# Interface mutations in a minibinder against a DUF1801 domain-containing protein

The target is a DUF1801 domain-containing protein from Spirochaetia.

Target sequence: MKSLKSEIPDTTKKSIQEASAGIQKNLHKLRELVLEVASDPDIGGVEETLKWNAPSFIARSGKGTTLRLEHKESSFFLRVHCQSRVVDRFRTAGHPDFEFDGTRGLQFSATETLKGKDRIQGIKDFIRLALTYHSWK

Starting binder sequence: MSEEEEILLVLRALGMNMGMSFEDALKSPKMRKMALAFYLEGKKKGGFEALKRAYREDFDFAEEDARRQ

The predicted pose of the binder on its target:
Amino acid sequence: MKSLKSEIPDTTKKSIQEASAGIQKNLHKLRELVLEVASDPDIGGVEETLKWNAPSFIARSGKGTTLRLEHKESSFFLRVHCQSRVVDRFRTAGHPDFEFDGTRGLQFSATETLKGKDRIQGIKDFIRLALTYHSWK
Amino acid sequence: MSEEEEILLVLRALGMNMGMSFEDALKSPKMRKMALAFYLEGKKKGGFEALKRAYREDFDFAEEDARRQ
């Protein structure tokens, strides 16, 4: 029997529901991308929980660092710990057109629709760096 | 560590999560109140060591940050 790994935890659903409707759609899309990258057998899925009141993801392999989904009035974020250096590593890969919140992660405008092959691949590359953190750190 | 030192480490970890320096977090009554509330909730659930295990990564970064000063 397949697990219910795609089922969104109630606490994560409630946290996302606090955002505006457009941001909610985007946060759900980011969650889907995290799950997609995590489906790689080398990563083996993620544990979803709330940390510091934000939806959080950590690779079940134990090789990752925590990803978090956050939002503000006009922005939403795919965040990592500010001292993890994931943003620094991501920037060396030559991904144009990303905005950053310093070293804390990727920043997106509330009005963005997350689409386009290069855009989605860039987001997935960021996620993979976080979920495989201890393999390259 | 004393209880005060434990609360201050929680404050540092919380500040880092919010993009706030330890100095600014320490000056913020709201941040101090949040850190204390978080600490006291941890005591209900097995004490400071259990809290550190639940947020192991965040506290590891906070301890490293504290050693640099």

All structures and mutational effects described here come from computation, and none has been measured experimentally.

## 1. Position 58

For the binder mutation aspartate 58 to glutamine, predicted affinity rises relative to the starting design. Asp58, in helix 4, lies against target Trp52 and hydrogen-bonds to it. Gln58 keeps the packing without the bond, while binder Ala13 loses contact with Trp52. These losses do not explain the gain, although a neutral amide may be easier to bury than a carboxylate. This variant becomes the parent sequence, on which further mutations are made.

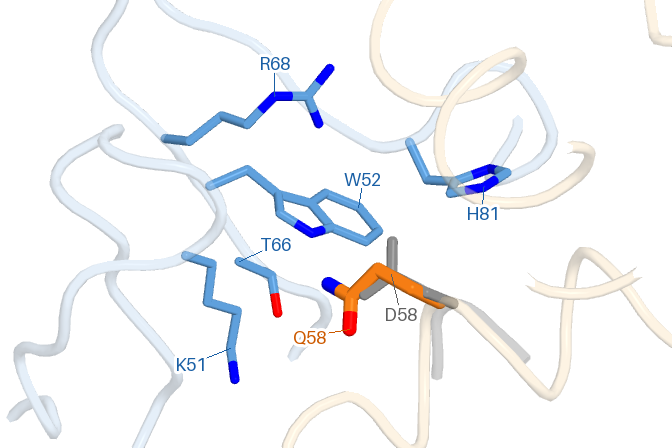
Aspartate 58 to glutamine, with the old side chain in gray, the new one in orange and target residues, including Lys51, Trp52 and Arg68, in blue. Only one of the repeated predictions is pictured each time, with dashes for its possible hydrogen bonds; only those that persist from model to model count as bonds in the text.

## 2. Positions 18, 26, 38 and 51

According to the prediction, methionine 18 to alanine, leucine 26 to lysine, phenylalanine 38 to tyrosine and leucine 51 to phenylalanine together make the binder better at holding the target. Phe51, in helix 4, reaches target Trp52, whereas the leucine had no stable contact. Binder Val10 and Ala13 also settle against this tryptophan as Gln58 withdraws. Position 38, in helix 3, still meets Trp52, position 18 still grazes target Arg104, and position 26 remains off the interface. Fuller nonpolar enclosure of the indole ring plausibly helps, but no single mutation can be credited. All four enter the parent sequence.

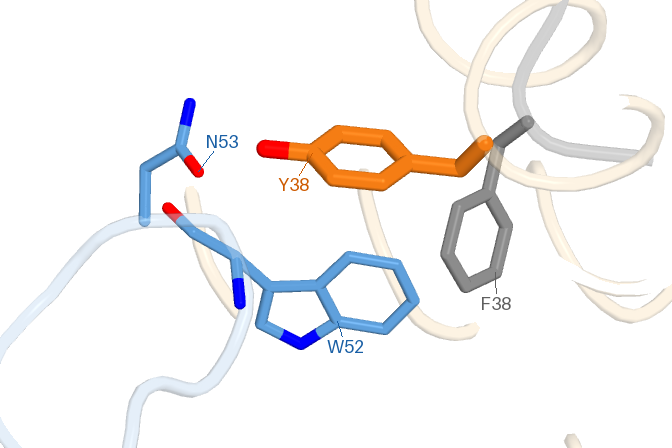
Phenylalanine 38 to tyrosine, beside target Trp52 and Asn53.

## 3. Positions 17, 38 and 57

The combination of asparagine 17 to glycine, tyrosine 38 to phenylalanine and glutamate 57 to aspartate is predicted to be highly detrimental to binding. Asn17, in helix 1, rests on target Trp52 and hydrogen-bonds to target Arg68 and Arg104; glycine merely brushes target Gln83. Phe38 disengages from Trp52. Glu57, in helix 4, bonds to target Thr65 and Thr66, whereas the shorter aspartate turns to target Arg68, His81 and Cys82. Its new salt bridge with Arg68 apparently cannot offset the combined losses, and the parent sequence is retained.

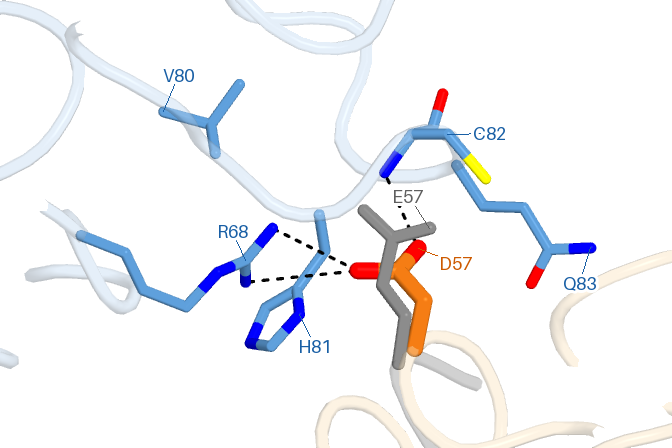
Glutamate 57 to aspartate near target Arg68, His81 and Cys82, with the old binder superimposed on the new pose.

## 4. Position 58

The glutamine 58 to aspartate variant is expected to keep roughly the affinity of the parent sequence. Gln58 now only skims the target, while aspartate packs and hydrogen-bonds with target Trp52 and forms a salt bridge with target Arg68. In exchange, binder Val10 leaves Trp52 and binder Asn17 loses its backbone bond to Arg68. These effects may cancel, so the advantage of glutamine in trial 1 seems to depend on its surroundings. Gln58 is kept.

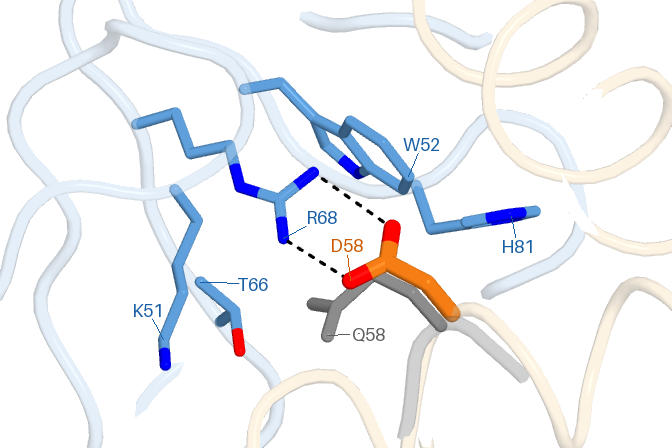
Glutamine 58 to aspartate, among target Lys51, Trp52 and Arg68.

## 5. Positions 14, 18, 55 and 57

With leucine 14 to lysine, alanine 18 to glutamate, tyrosine 55 to phenylalanine and glutamate 57 to aspartate, the design is modelled as a much weaker binder. It docks differently: position 14 leaves target Trp52, position 55 leaves target Lys51 and Trp52, and Glu18 finds no lasting partner. Asp57 again trades the target threonines for Arg68, His81 and Cys82. A charged lysine probably suits the indole surface poorly, though this trial does not isolate it. None of the mutations is kept.

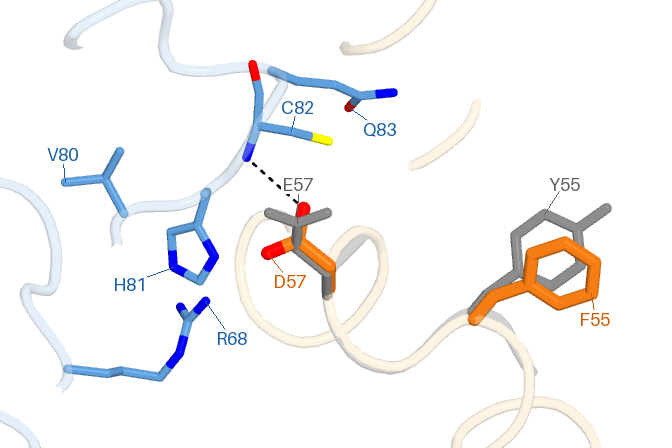
Glutamate 57 to aspartate and tyrosine 55 to phenylalanine, with target Arg68, His81 and Cys82 and the old binder overlaid on the new pose.

## 6. Position 27

For lysine 27 to asparagine, the computed change in binding is essentially nil. Neither residue, in helix 2, makes a persistent contact with the target, which probably explains why removing the charge matters so little. The parent sequence retains Lys27.

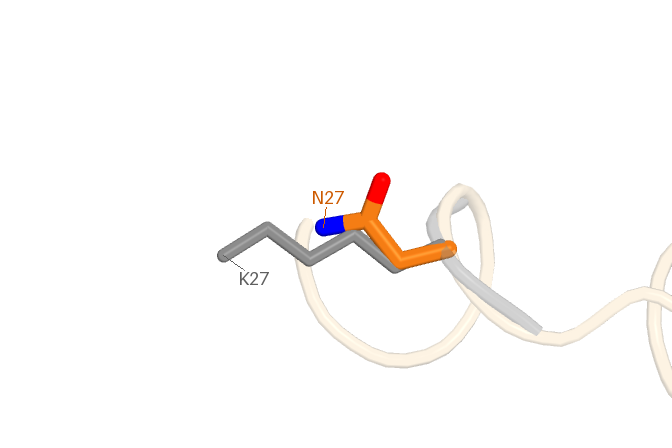
Lysine 27 to asparagine, with no target residue near enough to be drawn.

## 7. Positions 13, 14, 17 and 55

For the variant combining alanine 13 to aspartate, leucine 14 to asparagine, asparagine 17 to serine and tyrosine 55 to methionine, predicted affinity falls steeply. All four original residues lie against target Trp52, and Asn17 and Tyr55 also supply hydrogen bonds. The variant cannot be placed reliably on the target, so its contacts are unknown. Making helix 1 more polar while removing an aromatic ring from helix 4 presumably dismantles the pocket for the tryptophan. The parent sequence stands.

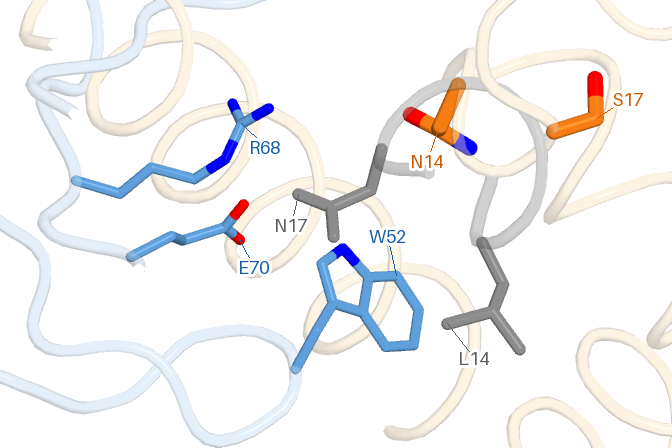
Asparagine 17 to serine and leucine 14 to asparagine, overlaid on the earlier pose near target Trp52, Arg68 and Glu70.

## 8. Positions 6, 18, 58 and 65

According to the prediction, glutamate 6 to lysine, alanine 18 to glycine, glutamine 58 to aspartate and aspartate 65 to leucine make the binder far worse at holding the target. Position 6 stays off the interface, Gly18 gains a backbone bond to target Arg104, and Asp58 engages target Lys51 and Trp52. However, the Leu65 side chain cannot hydrogen-bond to target Gln83 as aspartate did. Binder Tyr55 also loses its bond to the Trp52 backbone, and binder Met16 leaves target Cys82. The lost bonds, perhaps with glycine loosening helix 1, may outweigh the new ones. The variant is set aside.

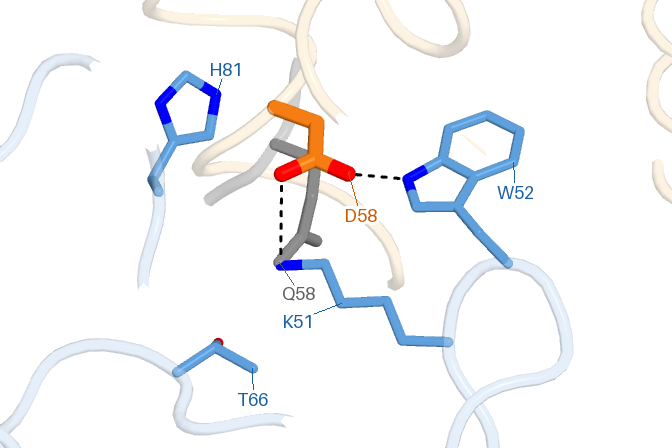
Glutamine 58 to aspartate, with target Lys51, Trp52, Thr66 and His81.

## 9. Positions 14, 16, 19 and 65

Together, leucine 14 to alanine, methionine 16 to tryptophan, glycine 19 to alanine and aspartate 65 to glutamine are expected to be severely detrimental to binding. In the parent sequence, Leu14 covers target Trp52, Met16 fits against the target loop from His81 to Gln83, Gly19 grazes target Arg104, and Asp65 bonds to Gln83. No dependable binding mode emerges for the variant. Alanine may leave a gap at position 14, and a rigid tryptophan may crowd the loop, but neither effect is isolated. Nothing is carried forward.

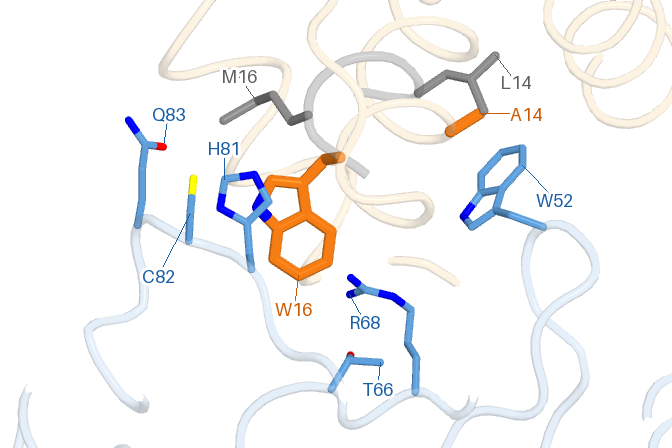
Methionine 16 to tryptophan and leucine 14 to alanine, with target Trp52, His81, Cys82 and Gln83.

## 10. Position 55

The tyrosine 55 to phenylalanine variant is predicted to lose affinity. The ring still lies against target Lys51 and Trp52, but without the hydroxyl it cannot bond to the Trp52 backbone. Binder Asn17 also loses its backbone bond to target Arg68. Since that loss occurs in trial 4 at no net cost, the missing hydroxyl is the likelier cause. Tyr55 stays.

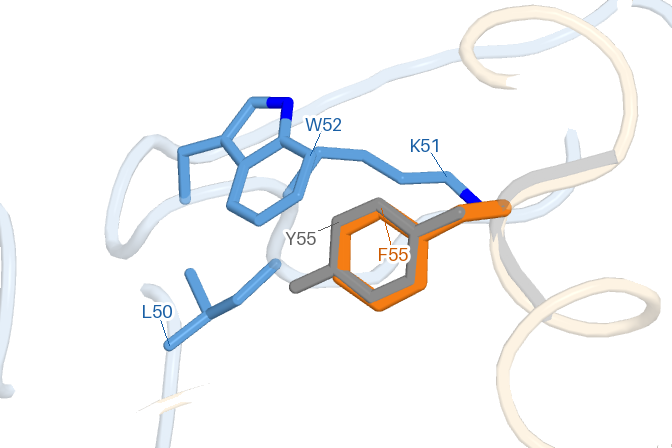
Tyrosine 55 to phenylalanine, beside target Leu50, Lys51 and Trp52.

## 11. Positions 38, 57 and 65

With tyrosine 38 to aspartate, glutamate 57 to arginine and aspartate 65 to tyrosine, the design is computed to be a far weaker binder. It sits differently on the target, although Asp38 still contacts target Trp52. Arg57 abandons target Thr65 and Thr66 for a salt bridge with target Glu47, close to the like charge of target Arg60. Position 65 moves from target Gln83 to Gly62 and Lys63. Arginine cannot replace glutamate as a hydrogen-bond acceptor, which may contribute to the displacement. The parent sequence is unchanged.

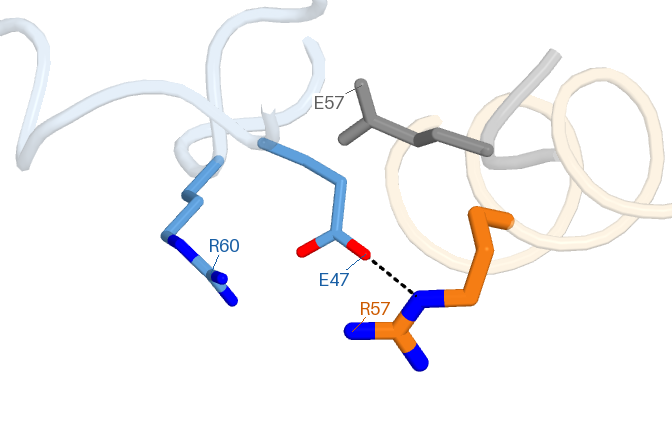
Glutamate 57 to arginine near target Glu47 and Arg60, with the old binder superimposed on the new pose.

## 12. Positions 14, 18 and 58

For leucine 14 to valine, alanine 18 to proline and glutamine 58 to aspartate, the predicted change in binding is a large decrease. Val14 still touches target Trp52 and Pro18 still grazes target Arg104, but binder Val10 and Ala13 leave Trp52, and binder Met16 leaves target Cys82. Asp58 makes the same contacts as in trial 4, where it is neutral. Suspicion therefore falls on valine and proline, both of which are poorer helix formers and could distort helix 1. The mutations are discarded.

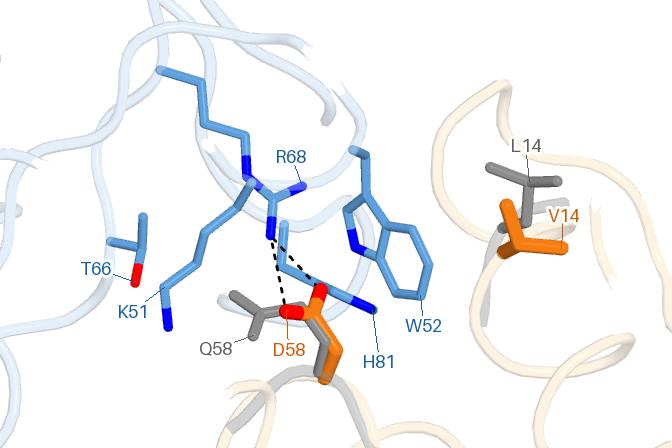
Glutamine 58 to aspartate and leucine 14 to valine, with target Lys51, Trp52 and Arg68.

## 13. Position 55

For the tyrosine 55 to leucine variant, modelled affinity falls sharply. Leucine lacks both the ring that meets target Lys51 and Trp52 and the hydroxyl that bonds to the target backbone, and the variant has no trustworthy placement. The milder decline with phenylalanine suggests that ring and hydroxyl each contribute, and that hydrophobicity alone is insufficient. The parent sequence keeps Tyr55.

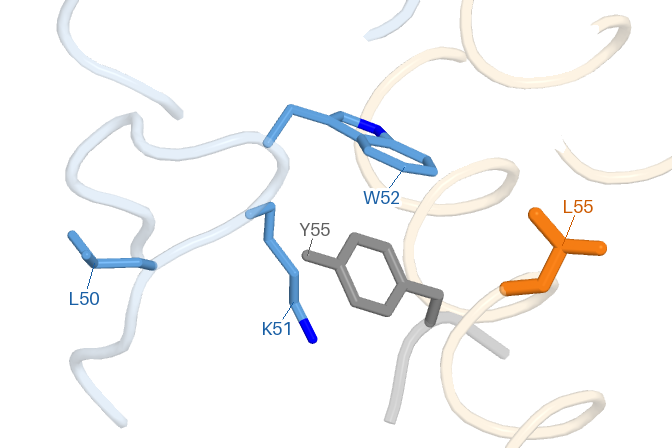
Tyrosine 55 to leucine, overlaid on the earlier pose beside target Leu50, Lys51 and Trp52.

## 14. Positions 18, 49, 54 and 61

According to the prediction, alanine 18 to glycine, glutamate 49 to lysine, alanine 54 to valine and phenylalanine 61 to tyrosine leave the binder much less able to hold the target. Gly18 again bonds to target Arg104, position 49 stays off the interface, and Val54 preserves the backbone bond to target Lys51. Tyr61 retains target His81 and Gln83 but loses Ser84. Binder Ala13, Met16 and Asp65 lose their respective contacts with target Trp52, Cys82 and Gln83. Added bulk on helix 4 or flexibility in helix 1 could underlie this loosening. The variant is not adopted.

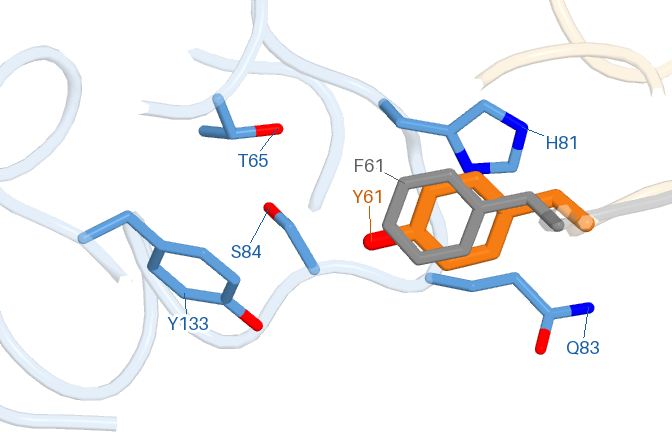
Phenylalanine 61 to tyrosine, among target His81, Gln83, Ser84 and Tyr133.

## 15. Positions 10, 38 and 65

Jointly, valine 10 to threonine, tyrosine 38 to phenylalanine and aspartate 65 to glutamate are predicted to be beneficial for binding. Thr10, similar in shape to valine, stays against target Trp52, while Phe38 meets target Asn53 as well as Trp52. Glu65 only brushes target Gln83, which now hydrogen-bonds to the binder's own Arg68. The broader packing or the exchange of partners may account for the gain, but their contributions cannot be separated. All three mutations join the parent sequence.

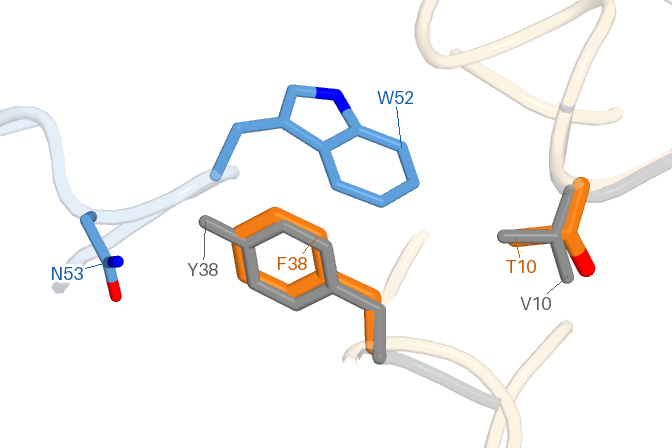
Tyrosine 38 to phenylalanine and valine 10 to threonine, beside target Trp52 and Asn53.

## 16. Positions 19, 57 and 61

The variant with glycine 19 to tryptophan, glutamate 57 to arginine and phenylalanine 61 to threonine is expected to lose a great deal of affinity. Its position on the target is too uncertain to assign contacts. The mutations remove the carboxylate serving target Thr65 and Thr66 and the ring lying on target His81, Gln83 and Ser84, while adding bulk to a binder loop near target Arg104. Any of these could be responsible, and the parent sequence is retained.

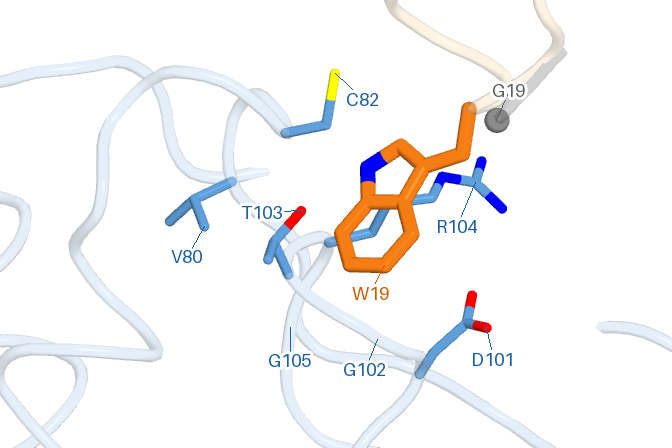
Glycine 19 to tryptophan, overlaid on the earlier pose near target Val80, Cys82 and Arg104.

## The resulting design and the target's preferences

The best design is that of trial 15, which is predicted to bind far better than the starting design and has a confidently modelled interface. It carries Thr10, Ala18, Lys26, Phe51, Gln58 and Glu65, with position 38 restored to phenylalanine.

Final binder sequence: MSEEEEILLTLRALGMNAGMSFEDAKKSPKMRKMALAFYLEGKKKGGFEAFKRAYREQFDFAEEEARRQ

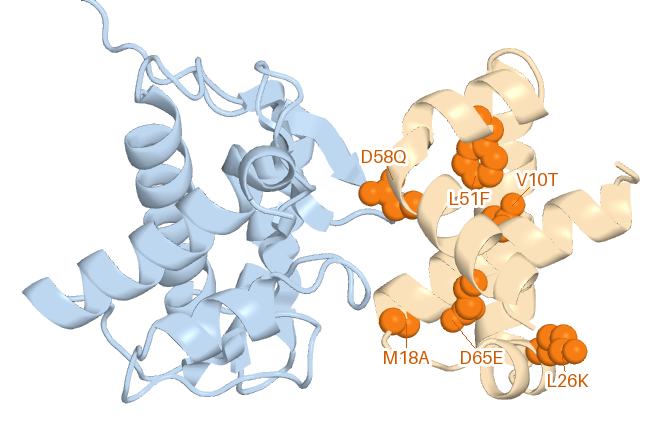
The final complex, with the target in pale blue, the binder in pale orange and side chains that differ from the start as orange spheres.

Above all, the predictions favor a largely nonpolar pocket around target Trp52, formed by compact residues at binder positions 10 and 13, leucine at 14 and aromatic rings at 38, 51 and 55. Tyrosine at 55 has the most direct support, since single mutations implicate both its ring and its hydroxyl. Most other preferences are inferred from contacts and combined mutations.

Around this pocket, the favored binder offers Asn17 to target Arg68 and Arg104, the long acidic Glu57 to target Thr65 and Thr66, and the Ala54 backbone to target Lys51. Flexible Met16 and aromatic Phe61 cover the target loop from His81 to Ser84, with a polar side chain at binder position 65 or 68 bonding to Gln83. Position 58 accepts glutamine or aspartate in the background of trial 2.

The predictions disfavor variants that shrink or charge position 14, enlarge position 16, shorten Glu57 or reverse its charge, or put glycine or proline near the end of helix 1. New salt bridges bring no predicted net benefit when the existing packing and hydrogen bonds are disturbed.